The starting design was an antibody Fv directed at a bacterial DUF5615 domain-containing protein. All structures and binding effects were computed rather than measured.

Target: MNANSTFKFIIDVGVGRSVEEWLKSQEFTVVAIGSINPEMKDSDIIQLANMKDAIIITMDKDFGELVFREKNTHKGILLLR

Starting design: VH: QVQLVQSGAEVKKPGSSVKVSCKASGGSDGTYWYSWVRQAPGQGLEWMGWILPPLDFPNYAQKFQGRVIITADESSNTAYMELNSLKSEDTAVYYCAKSSYVHIESGGGSRREFKNIWGQGTMVTVSS VL: DIVLTQTPLSLPVSLGDQASISCRSSQSLDSRDGRASLHWYLQKPGQSPKLLIYKDSIRYSGVPDRFSGSGSGTDFTLKISRVEAEDLGVYFCSQFHIFQPMTFGAGTKLELK

This is the structural model for those sequences.
Amino acid sequence: MNANSTFKFIIDVGVGRSVEEWLKSQEFTVVAIGSINPEMKDSDIIQLANMKDAIIITMDKDFGELVFREKNTHKGILLLR
Amino acid sequence: QVQLVQSGAEVKKPGSSVKVSCKASGGSDGTYWYSWVRQAPGQGLEWMGWILPPLDFPNYAQKFQGRVIITADESSNTAYMELNSLKSEDTAVYYCAKSSYVHIESGGGSRREFKNIWGQGTMVTVSS
Amino acid sequence: DIVLTQTPLSLPVSLGDQASISCRSSQSLDSRDGRASLHWYLQKPGQSPKLLIYKDSIRYSGVPDRFSGSGSGTDFTLKISRVEAEDLGVYFCSQFHIFQPMTFGAGTKLELK
């Protein structure tokens, strides 16, 4: 069983579809927040990620820096620039 | 064109269980979720639960907690709802629905549209 | 749970009438984009429910412009500017949030006088 089958990603609104598609091509589990609720609050995104031990990917600098500073996620956050 | 096709009508005895399937056809890429809703004869709509398949994340109405199991198989594009310990009050049409906000490329930009599709319903009759 | 209260429960009309259906929520349904997470469905006799309006005011694809939704916070309205025979059936309001139970109003039956 390869390690890719255990990684889960939650893709914030604003992250391009090429990132989502690349992650899926690597057989990671991927959930795009924009497909569930484009207006999902940052607190709800964090809660979902922590409930499911998923890594958050965002391009929102303020969201990324807040999560990083407060360390309020189980698996962390990737801030893309 | 996406369609949801549900399994056929069932007649059950009190105390037994039923498992209804809901198969999506015509494409299912991206993130989506399934909802299960029932309607007793002559009554309104009653939400039973939903599932976000990639995360295996079901959520159940309190009324059905402990009696309902909602699952999904992404490889077959099929959702399932199992209701245990059936009572005559569980006689209803059971619907599945599939939902997603889908990317639309238009006019030099992109936006999202909500897509919401319902199955045809499955009549479950519970009688002694 | 969020309770949705629809009024009226029965709305007799003549074809061509305007119709107005109210939905009141026990809690605010506002979201950060200035819209509310309140949706409207129509169920015609013998059919599955179909989405008409989502996020309080956005018409679903293929829904005629005689249907309009409005409201915010806890008070929402669905209006039909000119009722046609195909509009008859039961209208439900509904709300959805990822961490809370989805709920429906009791329904409003739009029927001929």
């Amino acid at each position: 069983m390869n390690a890719n089958s255990t990684f889960k990603f939650i893709i914030d609104v604003g992250v391009g579809r090429s990132v989502e598609e690349w992650l899926k091509s690597q057989e990671f589990t991927v959930v795009a927040i924009g497909s569930i609720n484009p207006e999902m609050k940052d607190s709800d995104i964090i809660q979902l990620a922590n409930m499911k031990d998923a890594i958050i990917i965002t391009m929102d600098k303020d969201f990324g820096e807040l999560v990083f500073r407060e360390k309020n996620t189980h698996k962390g956050i990737l801030l893309l620039r | 064109q996406v369609q949801l096709v549900q399994s056929g009508a069932e007649v059950k005895k009190p105390g037994s269980s039923v498992k209804v399937s809901c198969k999506a056809s015509g494409g299912s890429d991206g993130t989506y979720w399934y909802s299960w809703v029932r309607q007793a004869p002559g009554q309104g709509l009653e939400w039973m639960g939903w599932i976000l398949p990639p995360l295996d994340f079901p959520n159940y109405a309190q009324k059905f907690q402990g009696r309902v199991i909602i699952t999904a198989d992404e490889s077959s594009n099929t959702a399932y709802m199992e209701l245990n310990s059936l009572k005559s009050e569980d006689t209803a049409v059971y619907y599945c629905a599939k939902s997603s906000y889908v990317h639309i490329e238009s006019g030099g930009g992109s936006r999202r549209e909500f897509k919401n599709i319902w199955g045809q319903g499955t009549m479950v009759t519970v009688s002694s | 749970d969020i309770v949705l209260t629809q009024t009226p429960l029965s709305l007799p009309v003549s074809l061509g009438d305007q119709a107005s259906i109210s939905c009141r929520s026990s809690q605010s349904l506002d979201s950060r984009d200035g819209r509310a997470s309140l949706h409207w469905y129509l169920q015609k006799p013998g059919q599955s429910p179909k989405l008409l309006i989502y996020k309080d005011s956005i018409r679903y694809s293929g829904v005629p412009d005689r249907f309009s939704g409005s409201g915010s916070g806890t008070d929402f309205t669905l209006k039909i500017s000119r009722v046609e025979a195909e509009d008859l059936g039961v209208y439900f309001c509904s709300q959805f949030h990822i961490f809370q139970p989805m709920t429906f109003g009791a329904g409003t039956k739009l029927e001929l006088k």

Numbering is sequential along each chain; binder residues are marked VH or VL, and the rest are the target's. CDR-H1 and CDR-H2 covered strand residues V31 and A32 and helical I36, with CDR-H2 extending to L48, M51 and K52. CDR-H3 lay along G34–P38, CDR-L1 met loop residues E39 and M40, and CDR-L3 rested on the helix bearing D44 and L48.

## Round 1

VH T31M and VH H103T replaced a threonine that hydrogen-bonded to the A32 backbone and touched S35 and I36, and a histidine lying against R17. The variant came out far behind in the prediction and could not be placed reliably. Methionine's extra length and missing hydroxyl may have contributed.

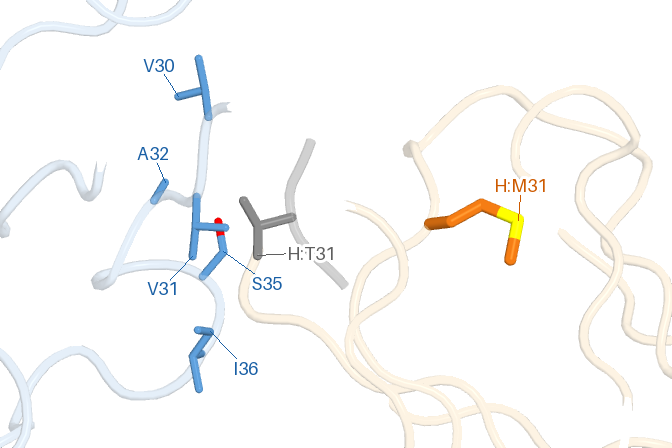
VH T31M overlaid on the earlier pose near V31, A32, S35 and I36, with the old side chain gray, the new one orange and target residues blue. In every panel, a dashed line is a polar contact in that particular model; the text follows the consensus of the predictions, so the two can differ.

## Round 2

VH L52G removed a side chain packed against V31 and I36, while VH S100Y enlarged one that grazed S35. The prediction put the pair far behind, with no dependable pose. A hydrophobic cavity or crowding by tyrosine could be responsible.

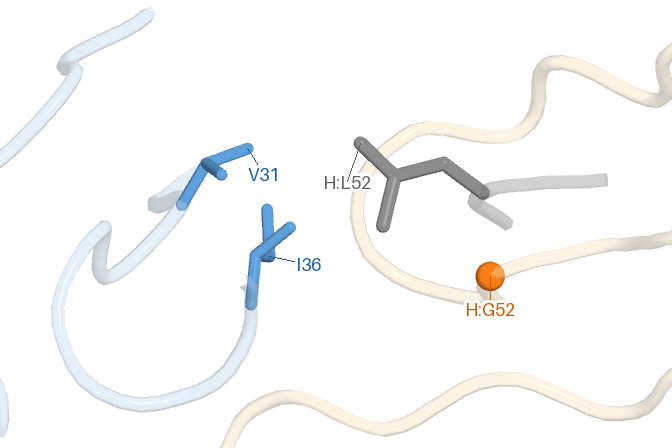
VH L52G beside V31 and I36.

## Round 3

VH L55Q altered a leucine contacting K8, V31, L48 and K52; VL D33P removed a negative charge near E39. This variant came out behind. Neither new residue held a steady contact, although VL K55 gained a salt bridge to E39. Glutamine probably suited the leucine's largely nonpolar site poorly.

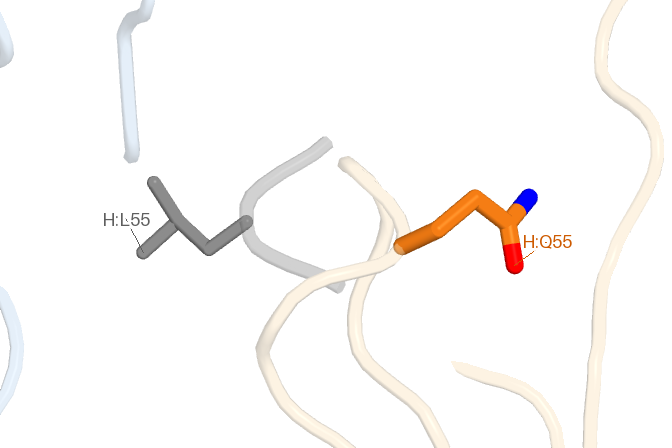
VH L55Q, with the old binder overlaid on the new pose and no target residue close enough to draw.

## Round 4

VH F57L changed a ring resting on L48, M51 and K52, and VL S37D a serine with no stable target contact. Together they came out ahead in the prediction and entered the working design. The leucine retained M51 and K52, while the aspartate made no steady contact, so the contacts did not explain the gain.

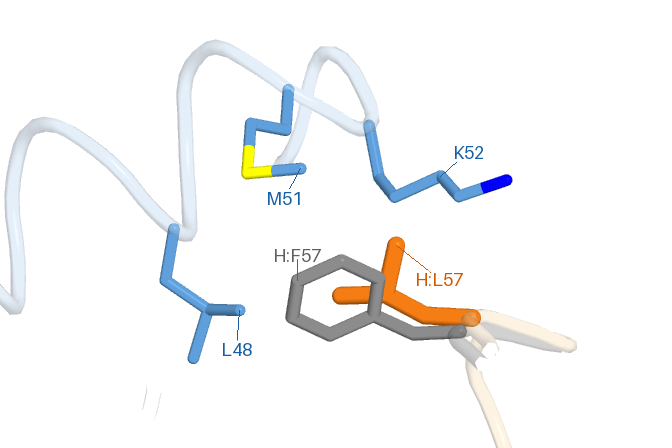
VH F57L with L48, M51 and K52.

## Round 5

VH L55F enlarged the leucine on V31, L48 and K52, and VL Q100Y replaced a glutamine without lasting target contact. The result was about level with the working design, which was retained. Phenylalanine additionally reached K8, I10, T29 and the target's A54; tyrosine engaged nothing steadily. The site apparently accepted a larger hydrophobe without rewarding it.

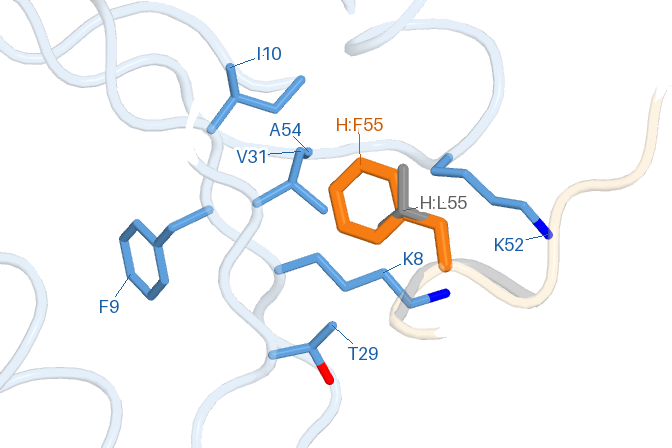
VH L55F among K8, I10, T29, V31 and K52.

## Round 6

VL R32Q removed an arginine that salt-bridged E39 and hydrogen-bonded to the E39 and M40 backbone. VL D33E lengthened the neighboring acid, also near E39. The pair fell behind in the prediction. Glutamine shifted to K41 and the D42 backbone while glutamate stayed near E39, probably leaving the repulsion without a compensating charge.

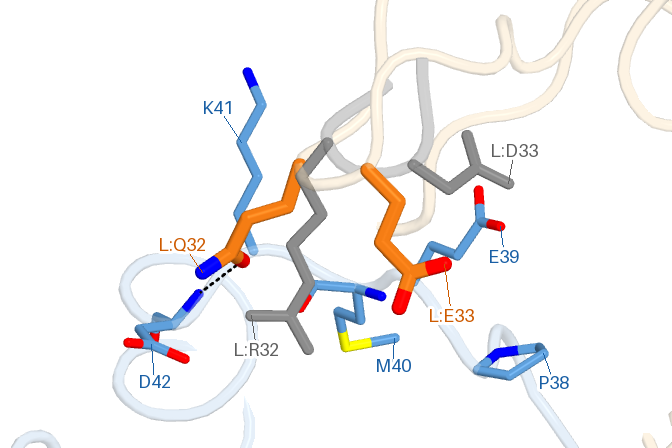
VL R32Q and VL D33E along P38–D42.

## Round 7

VH Y101Q replaced a tyrosine spanning S35–P38, with a main-chain hydrogen bond to S35, and VL D33Y replaced the acid beside E39. The variant finished far behind and lacked a credible pose. Loss of the ring's broad packing was a plausible cause, though added bulk in VL could also have mattered.

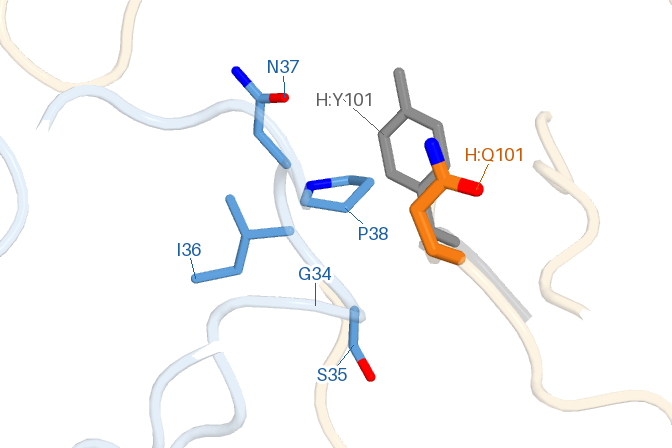
VH Y101Q against G34–P38.

## Round 8

VH R112K changed an arginine that touched P38 and hydrogen-bonded to the G34 backbone; VL F99L changed a ring on D44, Q47, L48 and M51. The prediction was essentially unchanged, and neither was adopted. Lysine only packed against G34, and leucine lost M51, suggesting that the lost contacts were dispensable.

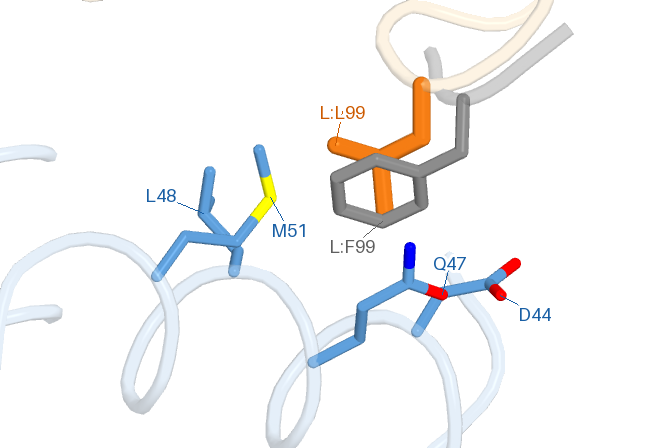
VL F99L with D44, Q47, L48 and M51.

## Round 9

VH L52M altered the leucine on V31 and I36, and VL R32I the arginine paired with E39. This combination came out far behind, with no trustworthy pose. Isoleucine could not form the salt bridge, and methionine may have fitted less snugly.

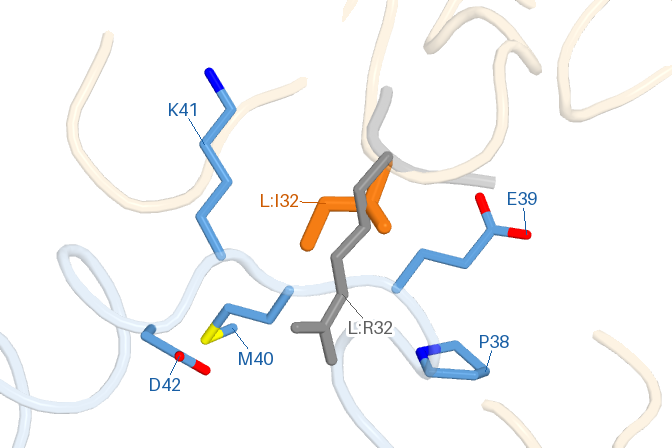
VL R32I beside P38–D42.

## Round 10

VH L57V shortened the leucine on M51 and K52, and VL F99L again replaced the ring on the D44–M51 stretch. The prediction placed them behind. Valine made only a backbone hydrogen bond to K52, nearby CDR-H2 contacts with I36 and L48 disappeared, and VL L99 again missed M51. Since VL F99L had appeared tolerable in round 8, valine's short reach was the likelier cause.

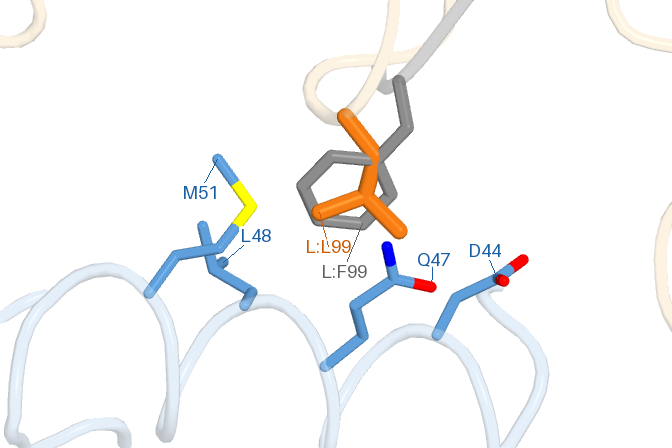
VL F99L near D44, Q47, L48 and M51.

## Round 11

VH T31A and VH L52V trimmed residues that both touched I36, the former also bonding to A32 and the latter packing against V31. The variant trailed far behind. Alanine kept I36 but lost the hydrogen bond, while valine lost V31 and only brushed I36, probably leaving this patch underpacked.

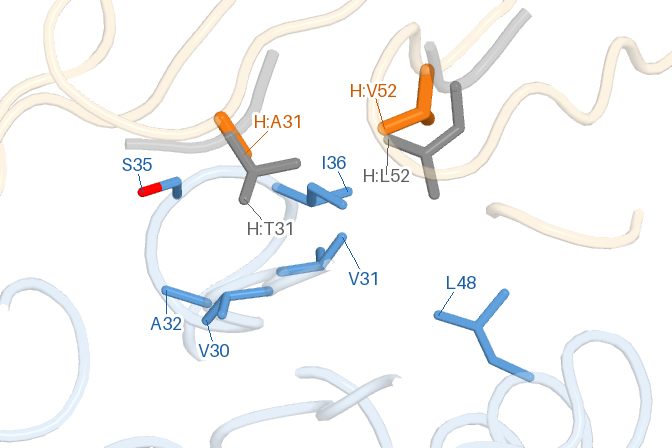
VH T31A and VH L52V around V31, A32, S35 and I36.

## Round 12

VH Y101L replaced the tyrosine over S35–P38, and VL F99Y added a hydroxyl to the ring contacting L48 and M51. They came out far behind in the prediction, and no pose was convincing. Leucine may have covered too little surface, or the hydroxyl may have been poorly accommodated.

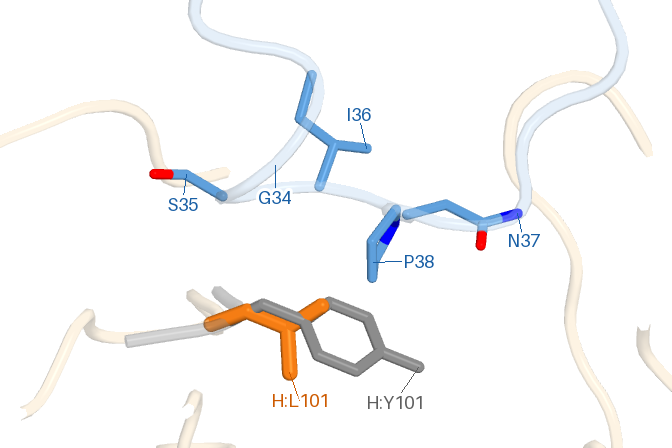
VH Y101L alongside G34–P38.

## Round 13

VH P54A replaced a proline against V31, and VH S100Q the serine grazing S35. The pair came out ahead and was carried into the working design. Alanine lightly touched T29, V30 and V31, glutamine still only skimmed S35, and VL I98 gained D44. These small differences gave no clear explanation, though removing proline may have relaxed CDR-H2.

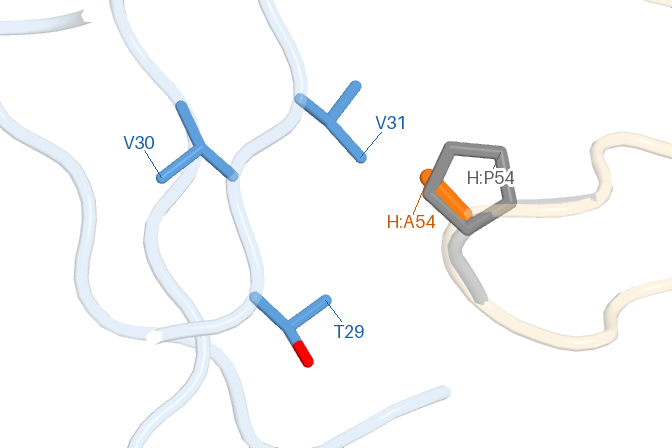
VH P54A near T29, V30 and V31.

## Round 14

VH L55Q and VH D56E changed the leucine on V31, L48 and K52 and an aspartate with a backbone hydrogen bond to K52. The prediction left this variant far behind. Glutamine kept only V31, glutamate had no stable contact, and VH L57 lost M51 and K52. As in round 3, a polar side chain seemed unable to anchor the loop.

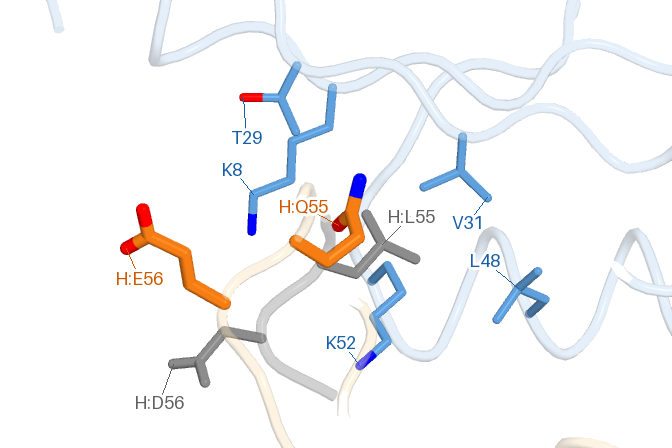
VH L55Q and VH D56E with K8, V31, L48 and K52.

## Round 15

VH A54T enlarged the alanine brushing T29–V31, and VH Y101L again replaced the tyrosine on S35–P38. The outcome was far behind the working design. Threonine packed against V31; leucine preserved the S35 hydrogen bond but lost I36 and N37. With rounds 7 and 12, this suggested that the ring's coverage mattered.

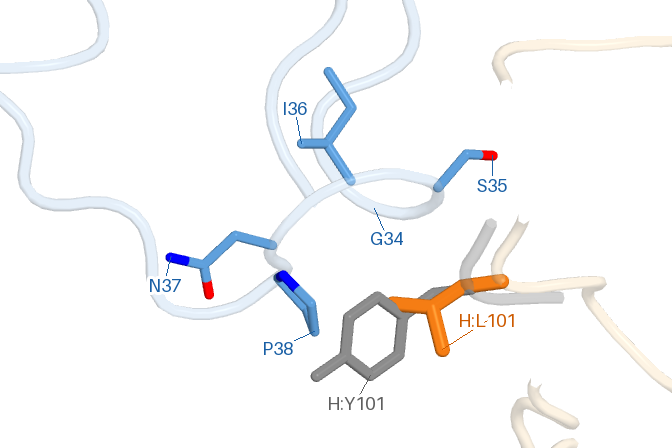
VH Y101L next to G34–P38.

## Round 16

VH R112Y replaced the arginine on G34 and P38, and VL I98F an isoleucine on M40, D44 and L48. The variant came out ahead in the prediction and became the working design. Tyrosine gave up the G34 hydrogen bond but extended the packing to V13. Phenylalanine moved to I36 and made a backbone hydrogen bond to N37. VL H97 switched from D44 to N37, VL Q100 took over D44, and VL F99 gained M40. Broader aromatic packing or the resettled CDR-L3 could explain the gain.

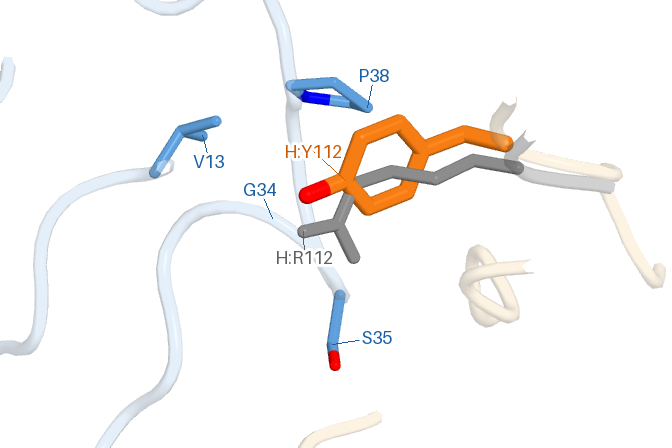
VH R112Y with V13, G34, S35 and P38.

## What the predictions favored

The round 16 design was the best overall, far ahead of the start in the prediction and with a confidently modelled interface. It carried VH P54A, F57L, S100Q and R112Y, and VL S37D and I98F.

Final design: VH: QVQLVQSGAEVKKPGSSVKVSCKASGGSDGTYWYSWVRQAPGQGLEWMGWILPALDLPNYAQKFQGRVIITADESSNTAYMELNSLKSEDTAVYYCAKSQYVHIESGGGSRYEFKNIWGQGTMVTVSS VL: DIVLTQTPLSLPVSLGDQASISCRSSQSLDSRDGRADLHWYLQKPGQSPKLLIYKDSIRYSGVPDRFSGSGSGTDFTLKISRVEAEDLGVYFCSQFHFFQPMTFGAGTKLELK

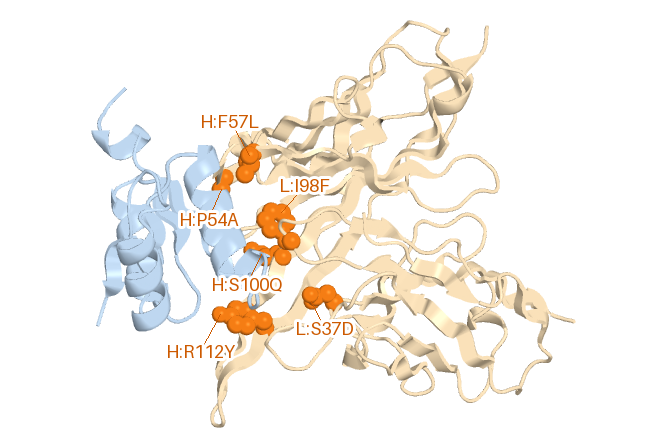
The final complex, with the target pale blue, the binder pale orange and side chains differing from the start as orange spheres.

Because mutations were paired, individual preferences remained inferences. The predictions favored hydrophobic cover over V31, I36 and the L48–K52 stretch: leucine at VH 52 and VH 57, leucine or phenylalanine at VH 55 and VL 99, and phenylalanine at VL 98. They favored tyrosines at VH 101 and VH 112 over G34–P38, VH T31 bonding to the A32 backbone, and VL R32 opposite E39. They disfavored a polar residue at VH 55, shorter side chains at VH 52 or VH 57, loss of the VH 101 ring, and removal of the positive charge facing E39.